# Tuning a nanobody against a Pseudomonas DUF7668 protein

The target is a DUF7668 domain-containing protein from an unclassified Pseudomonas.

Target sequence: MDVDPPLQQQIRELVNALVTADYATLCAEGWLGRLRQDDVQLCLHEYGATLVAPPPAFIDSIERYAYQDGSGLHLDVPLWTAEEGLSDLTLSLQVLFEGDRPQLQMLDLHVL

Starting binder, a 112-residue nanobody: EVQLVESGGGLVQAGGSLRLSCVASGITISDNIMAWYRQPPGNERDWVATIWDGWLFYADSVKGRFTVSRDNAKNTLYLQMNSLEPEDTATYYCWDFDNAIWGQGTLVTVSS

Co-folded model of the target and the binder:
Amino acid sequence: MDVDPPLQQQIRELVNALVTADYATLCAEGWLGRLRQDDVQLCLHEYGATLVAPPPAFIDSIERYAYQDGSGLHLDVPLWTAEEGLSDLTLSLQVLFEGDRPQLQMLDLHVL
Amino acid sequence: EVQLVESGGGLVQAGGSLRLSCVASGITISDNIMAWYRQPPGNERDWVATIWDGWLFYADSVKGRFTVSRDNAKNTLYLQMNSLEPEDTATYYCWDFDNAIWGQGTLVTVSS
Repeated sequence: MDVDPPLQQQIRELVNALVTADYATLCAEGWLGRLRQDDVQLCLHEYGATLVAPPPAFIDSIERYAYQDGSGLHLDVPLWTAEEGLSDLTLSLQVLFEGDRPQLQMLDLHVL
Repeated sequence: EVQLVESGGGLVQAGGSLRLSCVASGITISDNIMAWYRQPPGNERDWVATIWDGWLFYADSVKGRFTVSRDNAKNTLYLQMNSLEPEDTATYYCWDFDNAIWGQGTLVTVSS
């Protein structure tokens, strides 16, 4: 029986990797998507606050959309910082449901 | 054997209600991203609704009339369909995004 881990666990691991600056894992898992590591690092540096792990209930803060054709999900995940708690720094994720495997990837990192 | 089995389809008059069930065996769906799709006669399969850990997404055509839910104790996904219209006539399929598995479908016919 081949059962993949739940996608929400993958989202938690992706966010954790970003918070801990584990770009090796982000790249190895394909979670960085089309984003360049340098651009992500620059965005975080310019924001200037210290990312921290979100509380376990951060799921309630995620704004979520399904693409109209059912091909995937778009998620806007507000990040947490030591200085602010819930911050204006937002991570956009995509889950694509093509083929045999759902693929989670970052789309964008931006300030509201 | 891993499978999803839909039931609850049938013939109903416009304005009526039906509740579809999708029972999973061989896998646990409690944490999975699950969806309902439908295929109208002679047409392509259309997305209907998605549930992720209590988050609910709906196609515009069914918002306010359909409700997706999950009973983890019964390992079952539901679709409550109210205010049915003839355009809702289709074979309804359950889909598990985490495991990439379709159910076999249940036919819903809405008469005018």

The site on the target combines hydrophobic residues, including Leu7, Ile11, Leu73, Leu75 and Phe97, with polar ones such as Gln8, Arg64 and Gln68. Numbering runs sequentially along each chain, not by an antibody scheme.

All structures and outcomes here are computed, and none comes from an experiment. Each step tests a mutation against the baseline, the best design so far.

## Step 1: Trp52Glu

The binder's Trp52, in CDR2, rests against target Ile11 and Leu75. Is Trp52Glu predicted to strengthen or weaken binding?

Prediction: It weakens binding.

The variant has no reliable pose, probably because a charge suits this hydrophobic patch poorly.

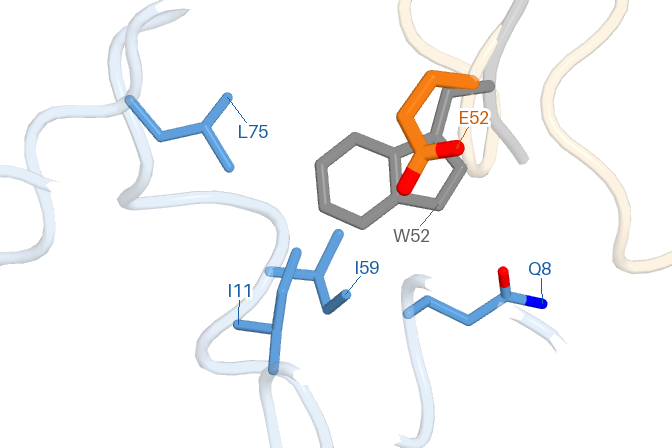
Trp52Glu overlaid on the baseline pose, with the old side chain gray, the new one orange, and target Gln8, Ile11, Ile59 and Leu75 blue. Here and below, any dashes link polar atoms that lie close in one sampled model; the discussion ignores those that don't recur across predictions.

## Step 2: Phe57His

Also in CDR2, Phe57 lies against target Arg64, Ala66 and Leu73. What is the computed verdict on Phe57His: tighter, looser or the same?

Prediction: Looser.

The binder's placement becomes uncertain. Histidine keeps a ring but may be too polar here.

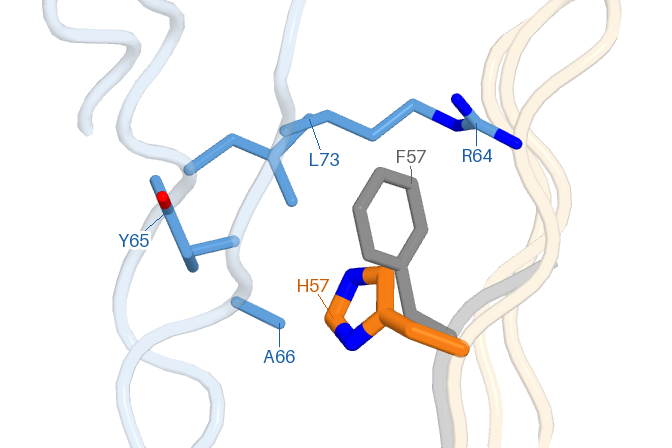
Phe57His overlaid on the baseline pose, beside target Arg64, Ala66 and Leu73.

## Step 3: Asp31Gly

Asp31, in CDR1, touches target Pro6. Would Asp31Gly be a gain or a loss for modelled binding?

Prediction: Neither one, so the baseline stays.

Glycine makes no consistent contact, while the backbone of binder Asp53 gains a hydrogen bond to target Gln8. The Asp31 side chain seems dispensable.

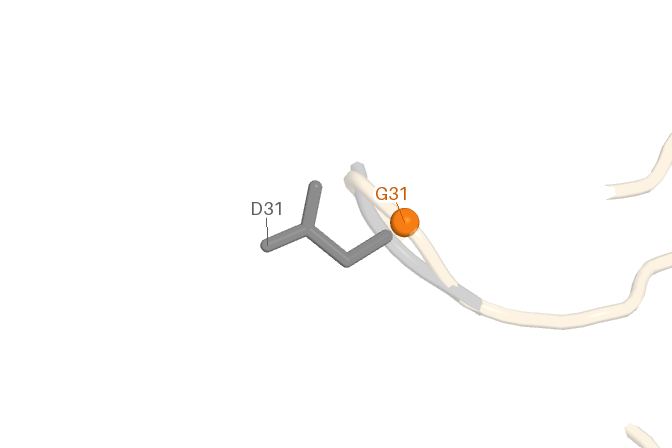
Asp31Gly, with the old binder overlaid on the new pose and no target residue close enough to draw.

## Step 4: Phe97Leu

The binder's Phe97, in CDR3, meets the target's own Phe97. Should we expect Phe97Leu to bind weaker than the baseline, or stronger?

Prediction: Weaker, most likely.

No dependable pose emerges, suggesting that leucine cannot replace the contact between aromatic rings.

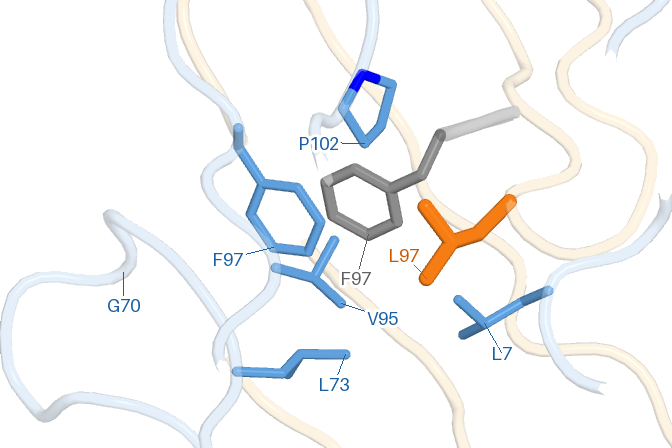
Binder Phe97Leu with target Leu7, Leu73, Val95 and Phe97.

## Step 5: Leu56Ile

Leu56, in CDR2, has no consistent contact with the target. Say we introduce Leu56Ile: gain, loss or no real change in predicted binding?

Prediction: Gain. Leu56Ile joins the baseline.

Ile56 makes no lasting contact either, but binder Trp47, in the framework, now reaches target Gln68 and Asp69. The benefit looks indirect, perhaps because isoleucine's branching near the backbone adjusts how the binder sits.

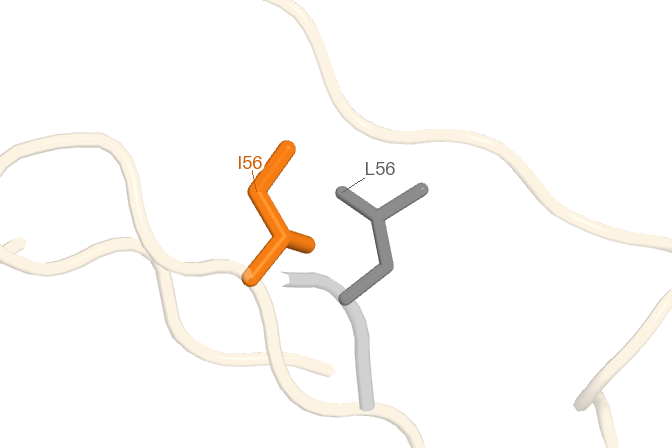
Leu56Ile, with no target residue close enough to draw.

## Step 6: Phe97Tyr

Binder Phe97 sits against target Phe97. Does Phe97Tyr leave the target bound more firmly in the prediction?

Prediction: No, less firmly.

Tyrosine keeps the ring contact, but binder Asp60 loses a hydrogen bond to target Gln68. Accommodating the added hydroxyl may shift the binder.

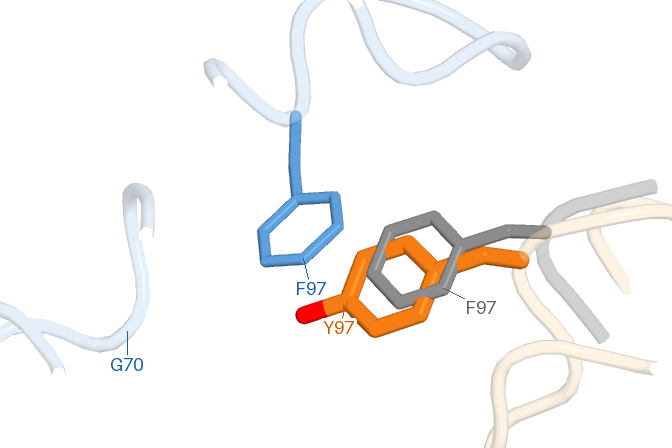
Binder Phe97Tyr with target Gly70 and Phe97.

## Step 7: Phe97Leu

With Ile56 in place, binder Phe97 still contacts target Phe97. Is Phe97Leu predicted to strengthen or weaken binding on this baseline?

Prediction: It weakens binding greatly.

The pose is again unresolved. This position appears to prefer an unsubstituted aromatic ring.

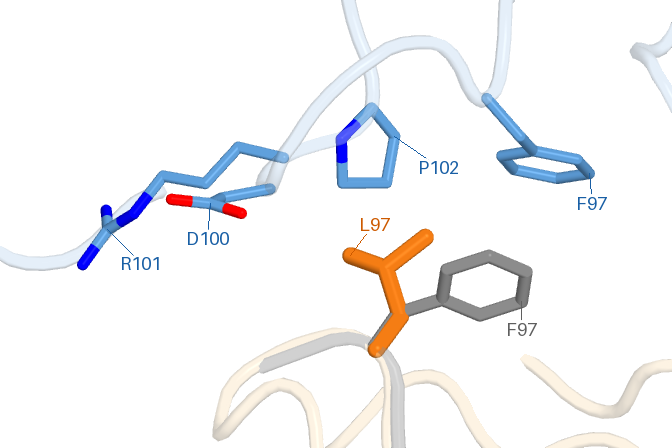
Binder Phe97Leu overlaid on the baseline pose, near target Phe97, Asp100 and Pro102.

## Step 8: Asp53Tyr

Asp53, in CDR2, touches target Gln8 and hydrogen bonds to its backbone. Is modelled binding tighter, looser or the same with Asp53Tyr?

Prediction: Much looser.

The variant cannot be placed reliably. A bulky ring probably fits badly where a small carboxylate approaches the target's backbone.

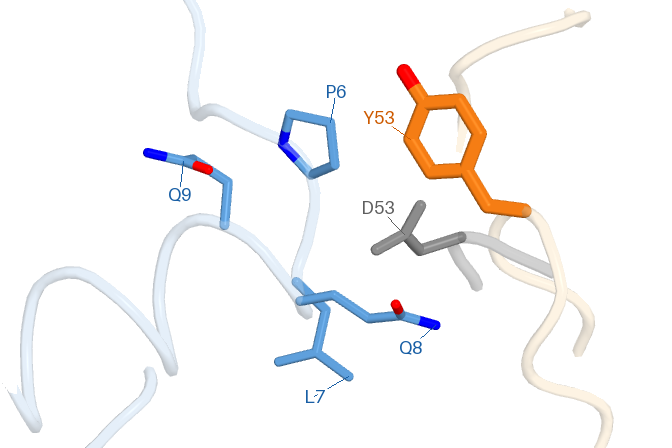
Asp53Tyr overlaid on the baseline pose, beside target Pro6 through Gln9.

## Step 9: Phe57Gly

Binder Phe57 covers target Arg64, Ala66 and Leu73. Would Phe57Gly be a gain or a loss for predicted binding?

Prediction: A large loss.

No convincing pose remains. Removing the side chain likely leaves a gap in the interface and may make CDR2 floppier.

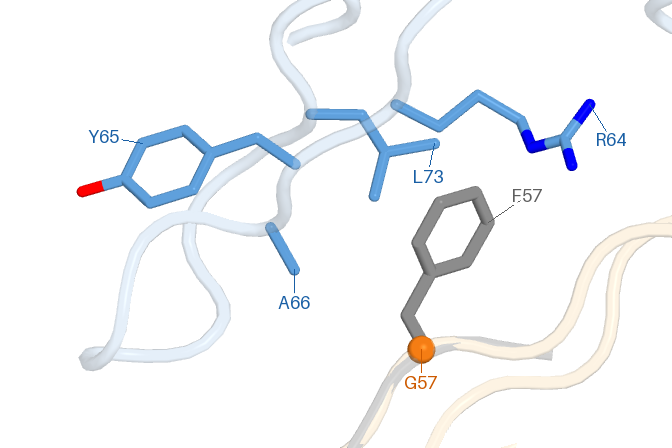
Phe57Gly overlaid on the baseline pose, facing target Arg64, Ala66 and Leu73.

## Step 10: Asp53Leu

Binder Asp53 hydrogen bonds to the backbone of target Gln8. Is Asp53Leu expected to bind weaker than the baseline, or stronger?

Prediction: Weaker, most likely.

Leucine only grazes Gln8. Binder Ile33 trades target Pro102 for Leu7, binder Ala100 gains contact with target Asp100, and binder Trp52 loses target Val95. The likeliest cost is the hydrogen bond, which leucine's side chain cannot make.

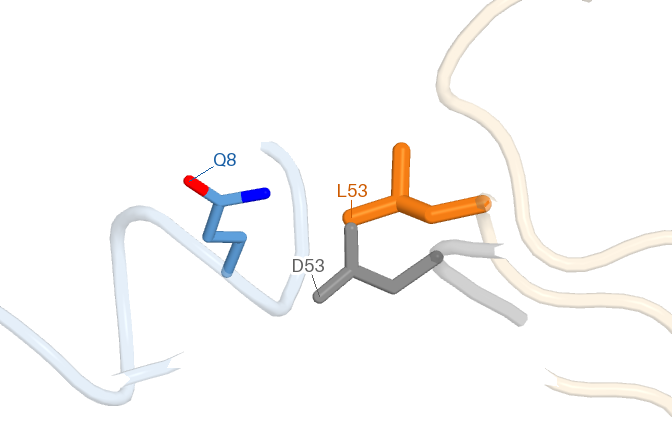
Asp53Leu near target Gln8, with the old binder overlaid on the new pose.

## Step 11: Phe57Leu

The ring of binder Phe57 spans target Arg64, Ala66 and Leu73. Suppose we make Phe57Leu: gain, loss or no real change in computed binding?

Prediction: Loss, by a wide margin.

The pose becomes uncertain. Together with histidine and glycine, leucine suggests that this spot needs a side chain both flat and nonpolar.

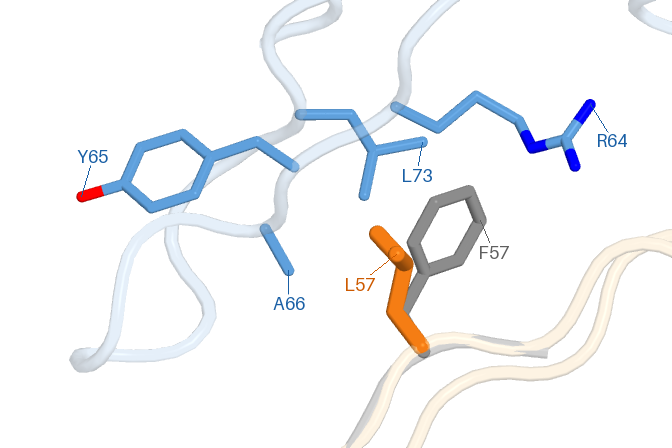
Phe57Leu overlaid on the baseline pose, with target Arg64, Ala66 and Leu73.

## Step 12: Tyr58Phe

Tyr58, in CDR2, just brushes target Gln68. Is Tyr58Phe predicted to hold the target more firmly?

Prediction: No, less firmly.

Phe58 has no consistent target contact. The hydroxyl may matter, but so faint a contact does not explain the result.

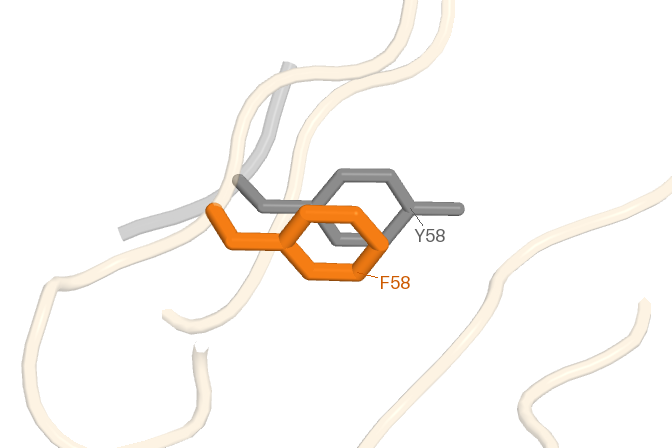
Tyr58Phe, with no target residue near enough to show.

## Step 13: Ala100Lys

Ala100, in CDR3, scarcely reaches target Asp100. Is Ala100Lys predicted to strengthen or weaken binding?

Prediction: It strengthens binding and is carried forward.

Lysine hydrogen bonds to the backbone of target Asp100. A longer polar side chain may simply reach this loop better, as no salt bridge appears.

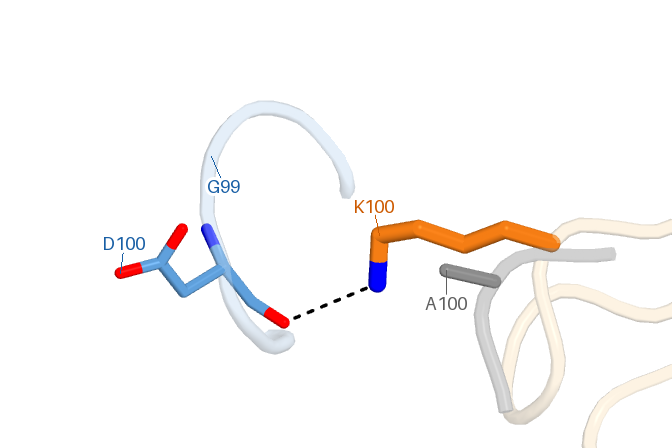
Binder Ala100Lys beside target Gly99 and Asp100.

## Step 14: Trp55Tyr

Trp55, in CDR2, contacts target Leu7, Gln8, Ile11, Ile59, Ile62, Arg64 and Leu75. What is the computed verdict on Trp55Tyr: tighter, looser or the same?

Prediction: Far looser.

The variant finds no reliable pose. Tyrosine's single ring probably cannot fill the space between the target's helices and strands.

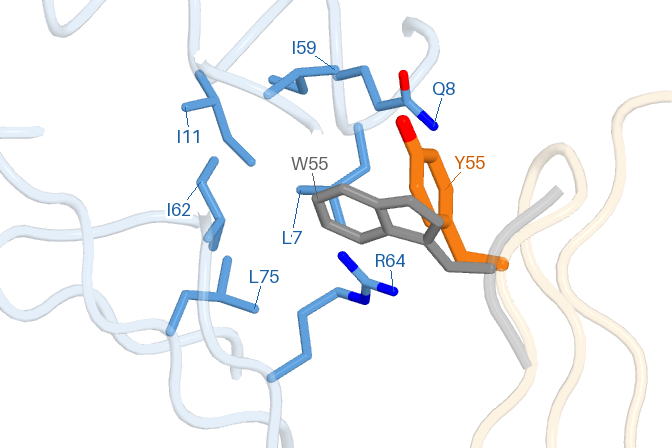
Trp55Tyr overlaid on the baseline pose, among target Leu7, Ile11, Ile59, Arg64 and Leu75.

## Step 15: Trp52Val

In the current baseline, binder Trp52 touches target Leu7, Leu73, Val95, Phe97 and Pro102. Would Trp52Val be a gain or a loss for modelled binding?

Prediction: A large gain. Trp52Val enters the baseline.

Valine keeps only the Leu7 contact. Binder Lys100 moves its hydrogen bond from the backbone of target Asp100 to that of Gly99, and binder Asp60 loses its bond to target Gln68. These contacts do not explain the gain. A compact side chain that stays hydrophobic, unlike glutamate, may let its neighbours settle better.

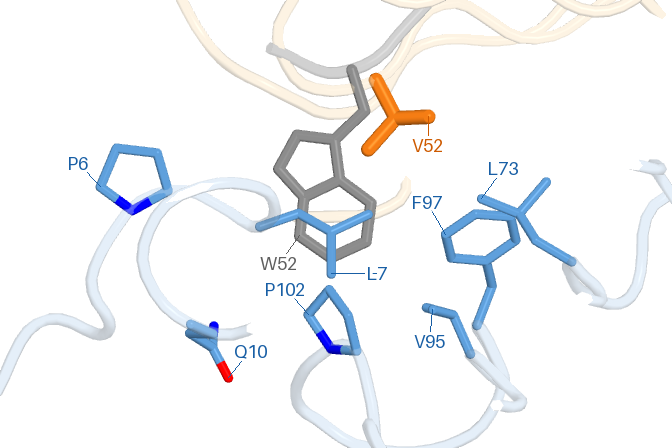
Trp52Val with target Leu7, Leu73, Val95, Phe97 and Pro102.

## Step 16: Lys100Glu

Binder Lys100 hydrogen bonds to the backbone of target Gly99. Should we expect Lys100Glu to bind weaker than the baseline, or stronger?

Prediction: Probably neither. The two are roughly equal, and lysine stays.

Glutamate lightly touches target Gly99 and Asp100. Binder Phe97 gains contact with target Asp100, while binder Trp55 loses target Leu7. Tolerance of the reversed charge suggests that length matters more than sign.

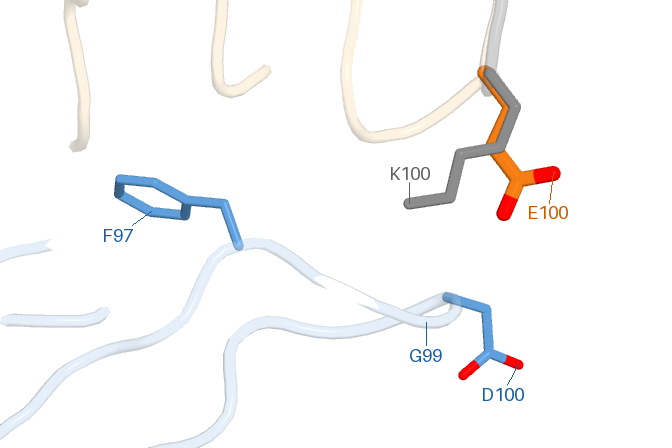
Binder Lys100Glu near target Phe97, Gly99 and Asp100.

## Step 17: Asp53Asn

Binder Asp53 now lies against target Pro6, Leu7 and Gln8, hydrogen bonding to the backbones of the latter two, while its own backbone bonds to Gln8. Is Asp53Asn predicted to hold the target more firmly?

Prediction: No, less firmly.

Asparagine touches target Pro5 and retains the hydrogen bonds except the one to the Gln8 backbone. Aspartate, with two acceptor oxygens, probably suits the start of this helix better.

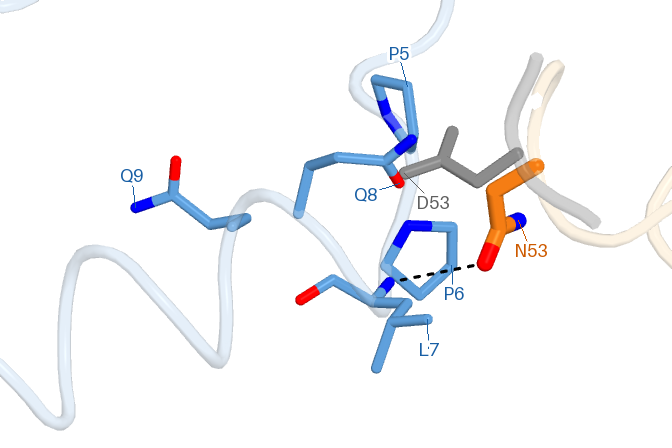
Asp53Asn beside target Pro5 through Gln9.

## What this target wants

The best design is Trp52Val/Leu56Ile/Ala100Lys. It is predicted to bind far better than the starting nanobody, and its interface is modelled with confidence.

Final sequence: EVQLVESGGGLVQAGGSLRLSCVASGITISDNIMAWYRQPPGNERDWVATIVDGWIFYADSVKGRFTVSRDNAKNTLYLQMNSLEPEDTATYYCWDFDNKIWGQGTLVTVSS

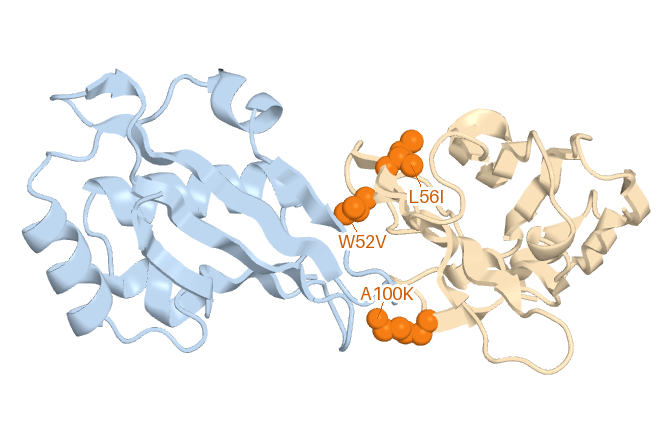
The final complex, with the target pale blue, the binder pale orange and the Trp52Val/Leu56Ile/Ala100Lys side chains as orange spheres.

The predictions favor three aromatic anchors on the binder: Trp55 against target Leu7, Ile11 and Leu75, Phe57 across target Arg64, Ala66 and Leu73, and Phe97 against target Phe97. Binder Asp53 adds a polar anchor on the backbone of target Leu7 and Gln8.

Around these, they favor a small hydrophobic valine at binder position 52, isoleucine at 56, tyrosine at 58 and a long polar side chain at 100, apparently of either charge. The changes to avoid are shrinking the aromatic anchors or making them more polar, replacing the carboxylate at 53, and putting glutamate at 52.